# Mutations of a minibinder against an Asgard flavodoxin-like protein

A phenylalanine in a surface loop, the first of an adjacent pair, marked the site addressed on a flavodoxin-like domain-containing protein from the Asgard group. The binder was a helical miniprotein of 81 residues.

Target sequence: MKALIIYFTLLDRTKKTAEVIGRALTNYEVDYVPFILTGTFGMKVSIQNQHNKGDFSTIERELSELEKIDQDYDLIVFGMPTYGDNPPGAFYEIVKRVNIKEQKIAIFATCSITGKKTLELMEKTVEDAGANIIDQARFKGFFKPKLKKASQFGHIINETPLSS

Starting binder: GESLVTRIRRWYIKKFFEKVKKNPEIYKFVEKQFKELGQLDSFLSILKDPDNPTDFELHLATLAGQAYGEKHDFSDDDVEN

Co-folded model of the target and the binder:
């Protein structure tokens, strides 16, 4: 089976979480599509604010490469941080650029205290695009996410039948 | 009133800023994050009155704390204990 993990990360929180999940998917050949912001802290925050206003110029190359993926995946996993109880603006554009109609999907959000609205918005977005969500989770931690729970989530998905 | 989530966030930031005041390395790191955002006044305001940050100040402090936790061996346990 083949899985694709698509994630956005301003800091390393969501990247570390995605990698732990991917290592737990031992029944899958796992590919990653990272959207990693680089530069100083101030530059990263500024770029994320531009994405919230619909300016994706800083990640257009990565978005175009995502559109060119011609492989079929049994599972796609979306992983996003929480900013102001919302996913990053880039998440919505990422979903537009990948064809997920009838695709089996898992979603996760990293968050500090709560990410309930973030996960609900992600769920609605992928369902509106016609995807089939098989599982979803939030990984809390004020300064660092709890990676043990992310590993458990990956193991649960690894043992979940995709038929139906 | 103020939501439970906001009260918990204030507590974490208050505890984090207690360490910022005591540890020059943490202080310099967090000060740099605020300076890069053009928000040095916000950093100083939180230091002066850590019990009453504005929502904006609380947001910035949360991001700076997460940046610190990412780069250092620092987690929720370090402020809870």
């Amino acid at each position: 089976m083949k899985a694709l993990i698509i994630y956005f990360t301003l800091l390393d929180r969501t990247k570390k979480t995605a990698e732990v999940i991917g290592r737990a998917l031992t029944n899958y050949e796992v590919d990653y599509v990272p959207f990693i912001l680089t530069g100083t802290f101030g530059m990263k925050v500024s770029i994320q604010n531009q994405h919230n206003k619909g300016d994706f110029s800083t990640i257009e190359r990565e978005l175009s490469e995502l559109e060119k993926i011609d492989q079929d995946y049994d599972l796609i996993v979306f992983g996003m941080p929480t900013y102001g109880d919302n996913p990053p603006g880039a998440f919505y554009e990422i979903v537009k650029r990948v064809n997920i109609k009838e695709q089996k999907i898992a979603i996760f959000a990293t968050c500090s205290i709560t990410g309930k609205k973030t996960l609900e918005l992600m769920e609605k977005t992928v369902e509106d695009a016609g995807a089939n969500i098989i599982d979803q989770a939030r990984f809390k931690g004020f300064f660092k996410p709890k990676l043990k729970k992310a590993s458990q989530f990956g193991h649960i998905i690894n043992e979940t039948p995709l038929s139906s | 009133g103020e939501s439970l989530v906001t009260r918990i966030r204030r507590w974490y930031i208050k505890k984090f800023f207690e360490k910022v005041k005591k540890n020059p390395e943490i202080y310099k790191f967090v000060e740099k994050q605020f300076k890069e955002l053009g928000q040095l006044d916000s950093f100083l305001s939180i230091l002066k009155d850590p019990d009453n940050p504005t929502d904006f100040e609380l947001h910035l402090a949360t991001l700076a704390g997460q940046a610190y936790g990412e780069k250092h061996d620092f987690s929720d346990d370090d402020v809870e204990n």

Binder helices 1, 4 and 5 surrounded the target loop bearing Phe142 and Phe143. Helix 1 also reached target Ile113, helices 2 and 4 met target Phe41, and helix 4 ran past target Leu11, Asp12 and Arg13.

All structures and outcomes came from prediction, and none was measured in an experiment. Each variant was built on and compared with the reference, the best design up to that point. Mutations were carried forward only when a variant became the reference.

## p.Val5Thr/p.Glu70Val

Binder Val5, in helix 1, lay against target Ile113 and Thr114. Glu70, in helix 4, touched target Leu11 and Asp12 and hydrogen-bonded to the Asp12 backbone, bringing like charges together. The modelled interaction became much stronger, and this variant became the reference.

Thr5 retained Ile113, Val70 rested against target Asp12, Arg13 and Lys16, and binder Asp73 gained a salt bridge to target Lys144. Relief of charge repulsion probably outweighed the lost hydrogen bond, although neither mutation was tested alone.

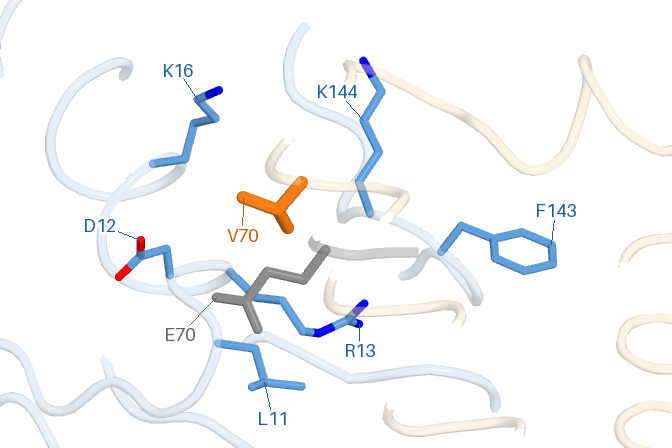
Binder p.Glu70Val, with the old side chain in gray, the new one in orange and target residues, including Asp12, Arg13 and Lys16, in blue. These views use one predicted model apiece and draw its polar contacts as dashes; the text goes by what most predictions agree on, which may be fewer bonds.

## p.Arg9Phe/p.Val70Tyr

Binder Arg9, in helix 1, contacted target Phe142, while Val70 faced target Asp12, Arg13 and Lys16. This variant was predicted to bind much worse.

Phe9 additionally reached target Ser112 and Ile113, and Tyr70 extended to target Lys144 and Pro145. The wider contacts did not explain the decline, though one or both rings may have been awkward to accommodate.

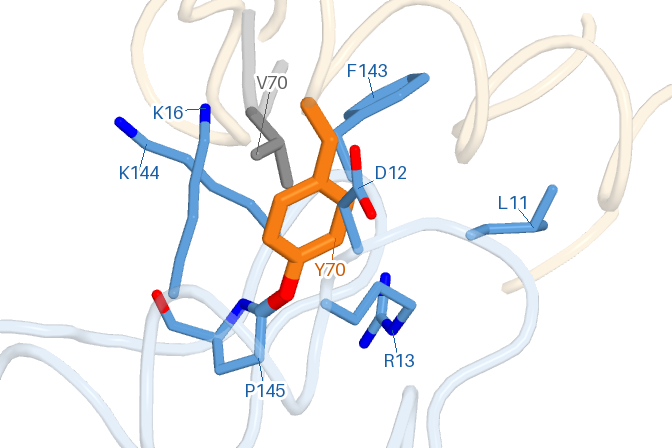
Binder p.Val70Tyr with target Asp12, Arg13, Lys16, Lys144 and Pro145.

## p.Ile8Tyr/p.Ile13Phe

In binder helix 1, Ile8 touched target Ile113 and Ile13 touched target Phe142. Predicted binding was far weaker with aromatic residues at both positions.

Tyr8 left Ile113 for Phe142, and Phe13 met both target Phe142 and Phe143. Binder Thr62 lost its contact with Phe142, and Gln66 its hydrogen bond to that residue's backbone. The larger side chains may have crowded the target loop.

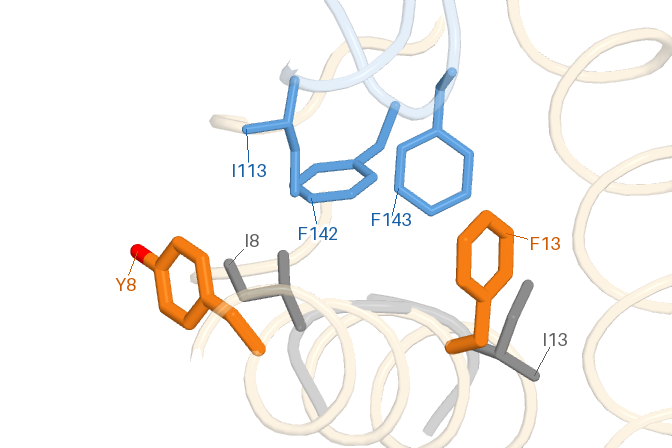
Binder p.Ile8Tyr/p.Ile13Phe with target Ile113, Phe142 and Phe143.

## p.Gln33Trp/p.His59Phe

Neither binder Gln33, in helix 2, nor His59, in helix 4, touched the target consistently in the reference. The variant was predicted to bind more tightly and became the new reference.

Trp33 only grazed target Phe41, and Phe59 made no lasting contact. A more hydrophobic surface near Phe41 may have helped, but the contacts gave little explanation and did not separate the two mutations.

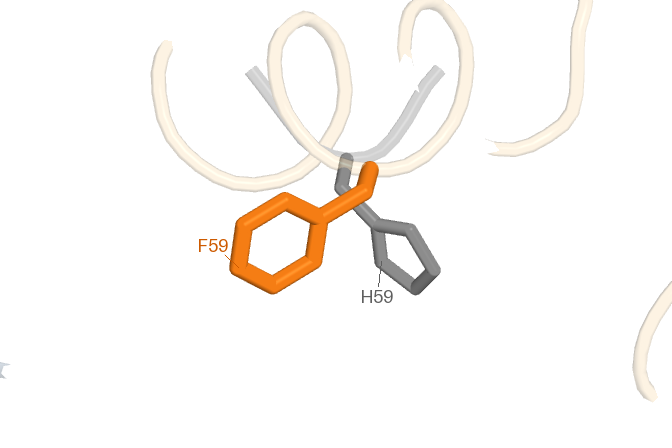
Binder p.His59Phe, with no target residue close enough to be drawn.

## p.Ile13Tyr/p.Gly69Ile

Binder Ile13 lay against target Phe142, and Gly69, in helix 4, brushed target Phe143 and Lys144. The modelled interaction weakened sharply.

The binder could not be placed reliably, so no new contacts could be read. A branched side chain may not have fitted where glycine approached the loop, and this was also another unfavorable variant with a ring at position 13.

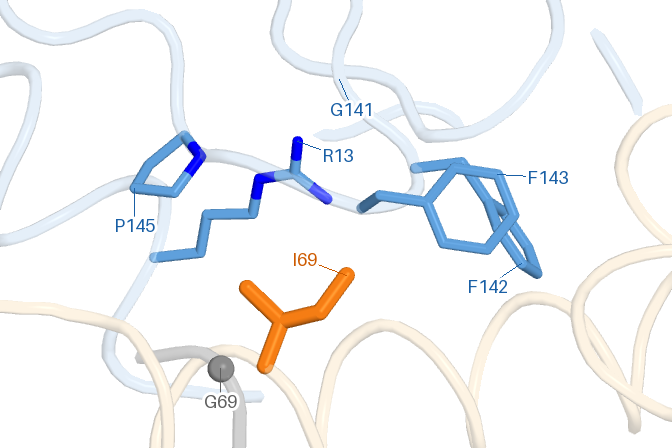
Binder p.Gly69Ile with target Arg13, Gly141, Phe142, Phe143 and Pro145.

## p.Phe16Met/p.Asp76His

Binder Phe16, in helix 1, contacted target Phe143. Asp76, in helix 5, sat against target Gly141 and Phe142 and hydrogen-bonded to the backbone of Phe142 and Phe143. The variant was predicted to bind far more weakly.

Met16 still touched Phe143, whereas His76 had no stable target contact. A small carboxylate is well suited to accepting hydrogen bonds from backbone amides, so losing Asp76 was the likelier cause.

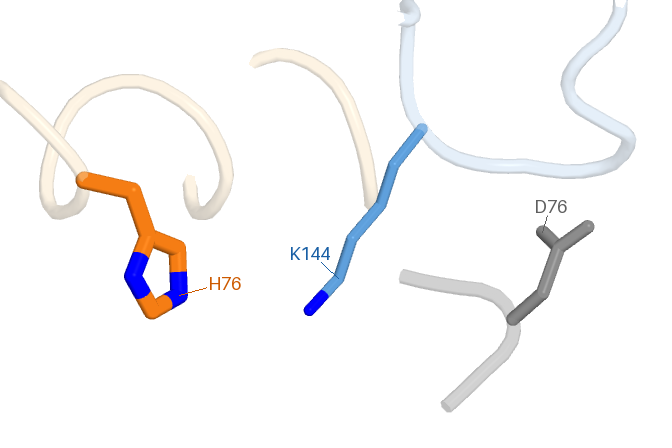
Binder p.Asp76His with target Lys144, the old binder laid onto the new pose.

## p.Arg9Met/p.Phe59Met

Binder Arg9 rested on target Phe142, while Phe59 had no consistent partner. Predicted binding was essentially unchanged, and the reference was retained.

Met9 touched Phe142 and also target Ile113, while Met59 remained out of steady contact. This suggested that a long, flexible side chain could serve at position 9 without a positive charge.

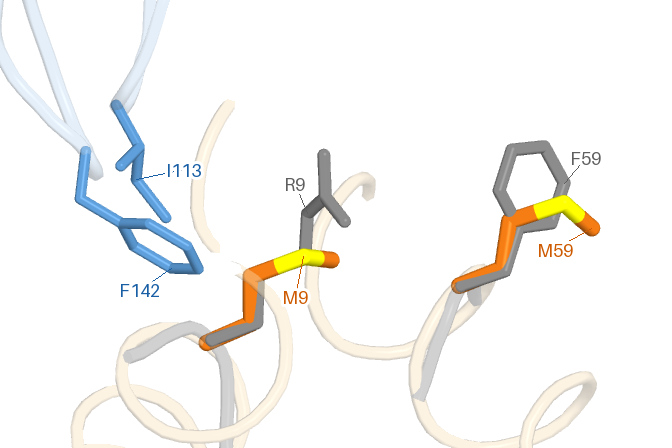
Binder p.Arg9Met/p.Phe59Met with target Ile113 and Phe142.

## p.Gln66Met

Binder Gln66, in helix 4, contacted target Arg13 and hydrogen-bonded to the backbone of target Phe142. The modelled interaction stayed about as strong, and the mutation was not kept.

Met66 lay against target Leu11 and Arg13. The hydrogen bond was apparently dispensable, or the added nonpolar contact made up for it.

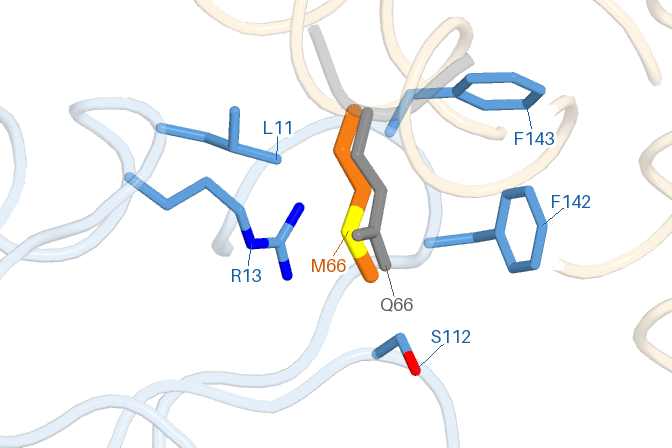
Binder p.Gln66Met with target Leu11, Arg13, Ser112, Phe142 and Phe143.

## p.Phe74Val/p.Asp76Met

Binder Phe74, in the loop before helix 5, touched target Phe143, and Asp76 held the backbone of the same target loop. Replacing both greatly weakened predicted binding.

No dependable arrangement of the complex emerged. Removing an aromatic contact along with the backbone hydrogen bonds probably left this end of the binder unanchored.

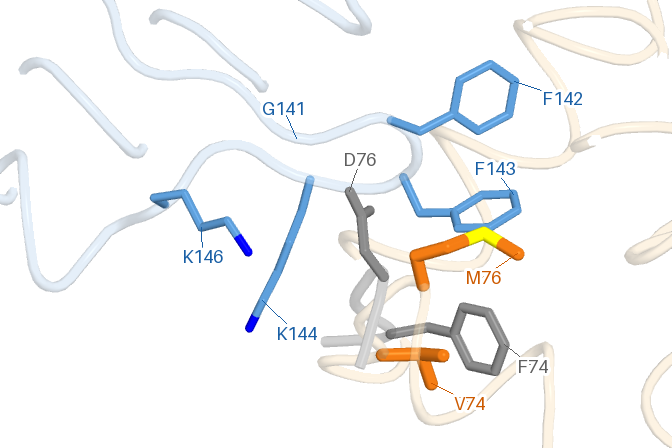
Binder p.Phe74Val/p.Asp76Met with target Gly141 to Lys144 and Lys146.

## p.Arg9Gln/p.Phe74Trp

Binder Arg9 and Phe74 contacted target Phe142 and Phe143, respectively. The variant was predicted to bind much worse.

Gln9 and Trp74 kept the same partners, leaving the loss unexplained by contacts alone. The larger indole may have fitted Phe143 poorly, or the shorter, polar glutamine may have covered Phe142 less well.

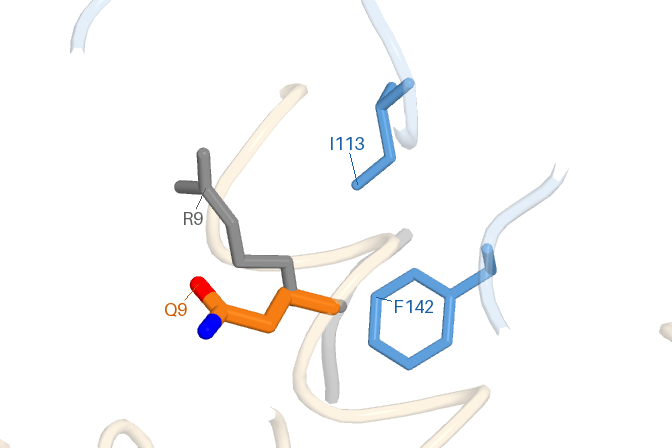
Binder p.Arg9Gln with target Ile113 and Phe142.

## p.Asp76Pro

Binder Asp76 touched target Gly141 and Phe142 and hydrogen-bonded to the main chain of Phe142 and Phe143. This single mutation made the modelled interaction far weaker.

The binder's placement became uncertain. Proline's side chain cannot form those hydrogen bonds and may also have altered helix 5. Together with the histidine and methionine variants, the result pointed to Asp76 as an anchor.

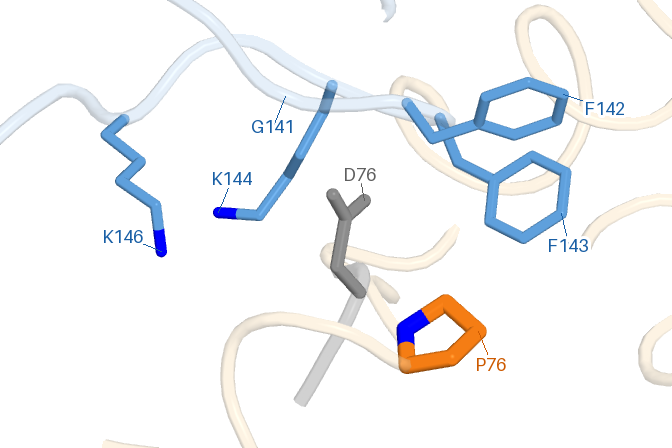
Binder p.Asp76Pro with target Gly141 to Lys144 and Lys146.

## p.Arg9Pro/p.Gln66Thr

Binder Arg9 lay on target Phe142, while Gln66 met target Arg13 and the Phe142 backbone. Predicted binding fell steeply.

The complex was too uncertain for contacts to be assigned. Since methionine had been tolerated at both positions, disturbed helices were a plausible cause: proline interrupts helical hydrogen bonding, and β-branched threonine is a relatively poor helix former.

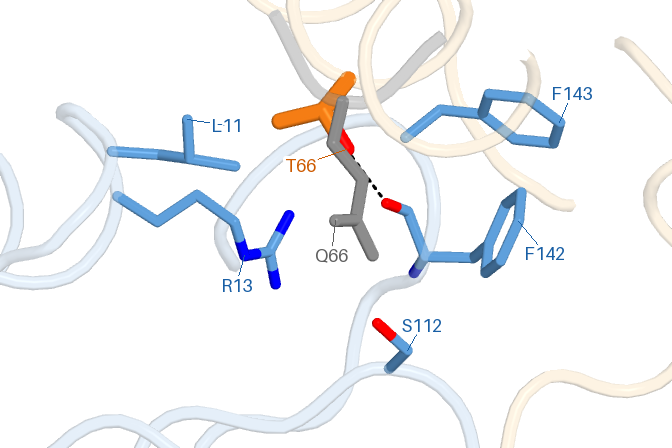
Binder p.Gln66Thr with target Leu11, Arg13, Ser112, Phe142 and Phe143.

## p.Gly1Met/p.Gly65Ala

Binder Gly1, at the N terminus, had no regular target contact, and Gly65, in helix 4, lightly touched target Phe143. The variant was predicted to bind about as well as the reference, which stayed in place.

Met1 remained free, while Ala65 settled against Phe143 and binder Gln66 lost its hydrogen bond to target Phe142. There appeared to be room for a methyl group, without net benefit.

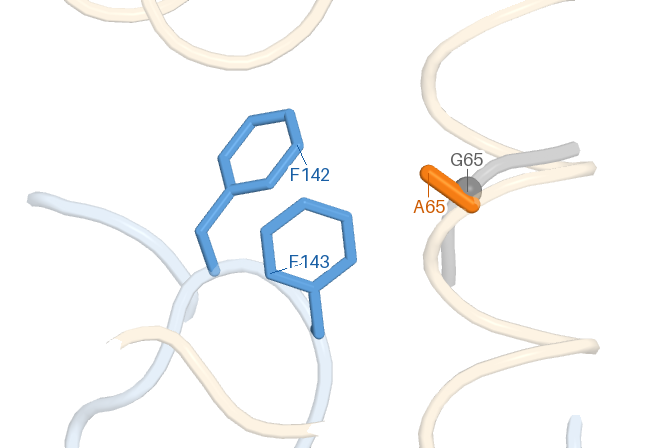
Binder p.Gly65Ala with target Phe142 and Phe143.

## p.Phe74Met/p.Val79Ala

Binder Phe74 and Val79, the latter in helix 5, both pressed against target Phe143. The modelled interaction became much weaker.

Met74 and Ala79 still reached Phe143. Losing a ring at one position and two methyl groups at the other probably enclosed it less snugly, though the share of each mutation was unknown.

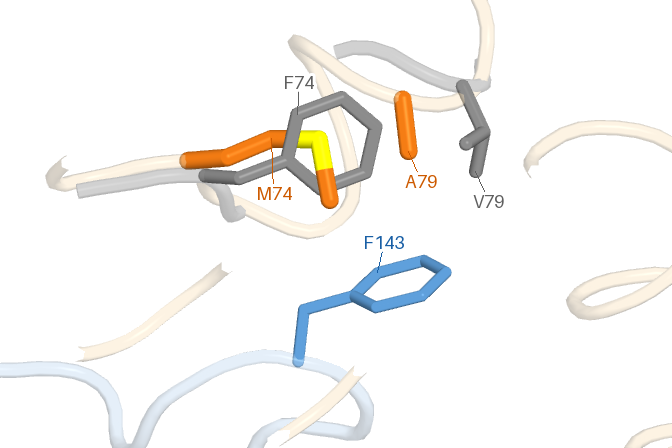
Binder p.Phe74Met/p.Val79Ala with target Phe143.

## p.Leu37Val

Binder Leu37, in helix 2, contacted target Phe41. The valine variant was predicted to bind more weakly.

Val37 kept that contact. Its shorter reach may have covered the ring less fully, and its β-branching may have suited helix 2 less well.

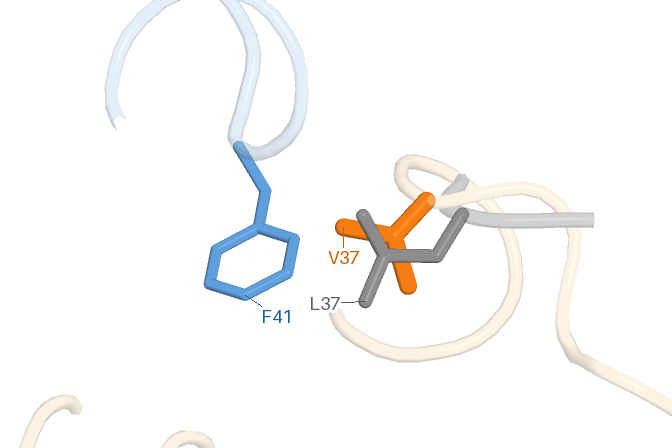
Binder p.Leu37Val with target Phe41.

## p.Asp73Val/p.Phe74Tyr

In the binder loop, Asp73 formed a salt bridge with target Lys144 and Phe74 touched target Phe143. Much worse binding was predicted for this variant.

The binder shifted, and neither new residue held a steady contact. Binder Ile13 and Gln66 now touched Phe143, but Asp76 lost its hold on target Gly141 and Phe142. Loss of the charge pair, a hydroxyl in a nonpolar cluster, or both may have displaced the loop.

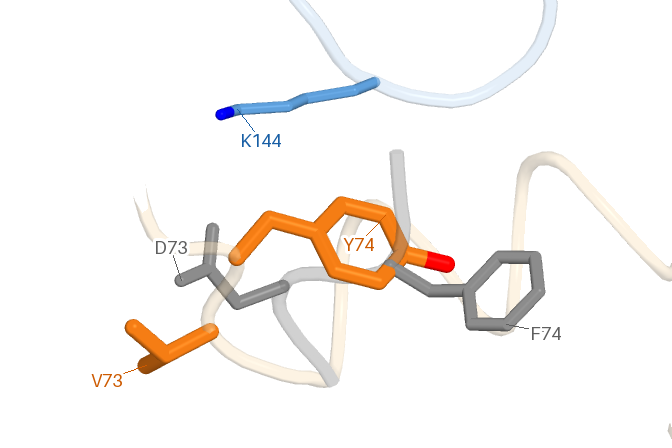
Binder p.Asp73Val/p.Phe74Tyr with target Lys144, the old binder laid onto the new pose.

## p.Leu63Ile

Binder Leu63, in helix 4, contacted target Leu11 and Phe41. The variant was predicted to bind better and became the reference.

Ile63 touched only Phe41. The contacts did not account for the gain, but moving the branch point at constant size may have improved the fit against that ring.

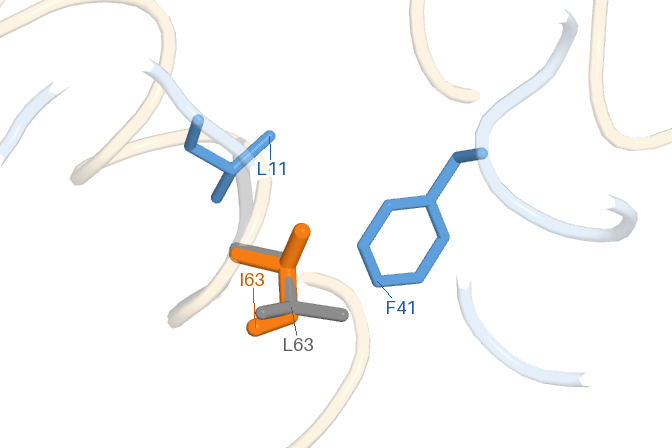
Binder p.Leu63Ile with target Leu11 and Phe41.

## p.Ile8Leu/p.Val79Thr

Binder Ile8 rested against target Ile113, and Val79 against target Phe143. Although both mutations roughly preserved size, the modelled interaction was far weaker.

No trustworthy binding geometry was obtained. Leucine may have matched Ile113 poorly, or the threonine hydroxyl may have been unfavorable beside Phe143.

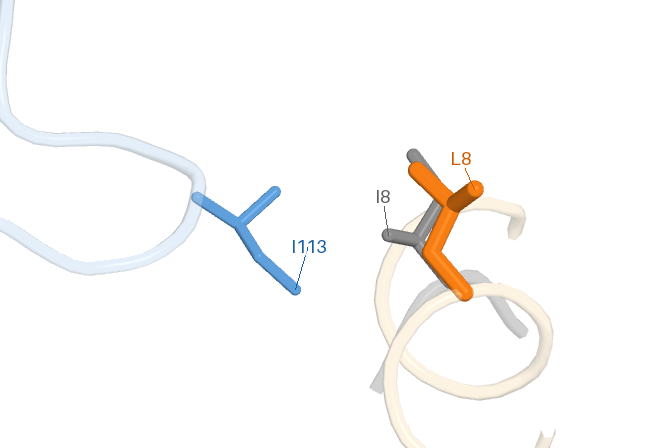
Binder p.Ile8Leu with target Ile113.

## The design carrying p.Val5Thr/p.Gln33Trp/p.His59Phe/p.Leu63Ile/p.Glu70Val

The best design overall combined these five mutations. It was predicted to bind far better than the starting binder, with a confidently modelled interface.

Final binder: GESLTTRIRRWYIKKFFEKVKKNPEIYKFVEKWFKELGQLDSFLSILKDPDNPTDFELFLATIAGQAYGVKHDFSDDDVEN

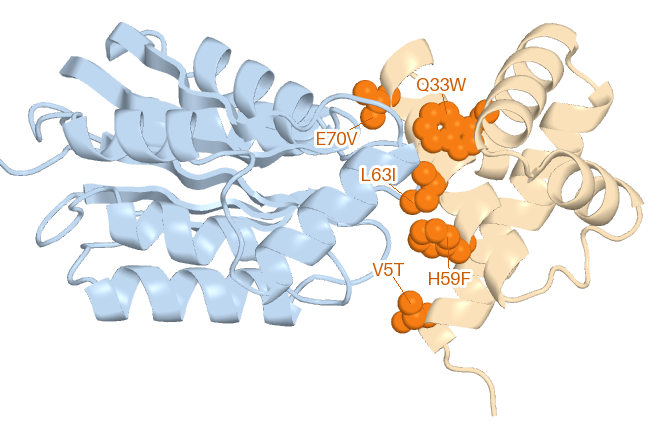
The whole final complex, with the target in pale blue, the binder in pale orange and the side chains that differ from the start as orange spheres.

The predictions favored a binder that held the target's Phe142–Phe143 loop by both backbone and side chains. Binder Asp76 supplied the backbone hydrogen bonds, and Asp73 paired with target Lys144. Binder Tyr12, Ile13, Phe16, Thr62, Phe74 and Val79 enclosed the rings, while Thr5 and Ile8 covered target Ile113. Every variant that altered position 8, 13, 74, 76 or 79 had much weaker predicted binding, although only Asp76 was changed alone. Positions 9 and 66 accepted long, flexible methionine.

Around target Phe41, the predictions favored a hydrophobic patch of binder Trp33, Leu37, Phe59 and Ile63, all of which touched the ring in the final model. Leucine was preferred to valine at 37, and isoleucine to leucine at 63. Beside target Asp12, the favored designs carried a compact, uncharged valine at 70.

With the caution that most mutations came in pairs, the predictions argued against an acid beside target Asp12, added bulk at binder positions 8, 13 and 69, rings at 9 and 70, proline in the contacting helices, smaller or more polar side chains around target Phe143, and replacement of binder Phe74 or Asp76.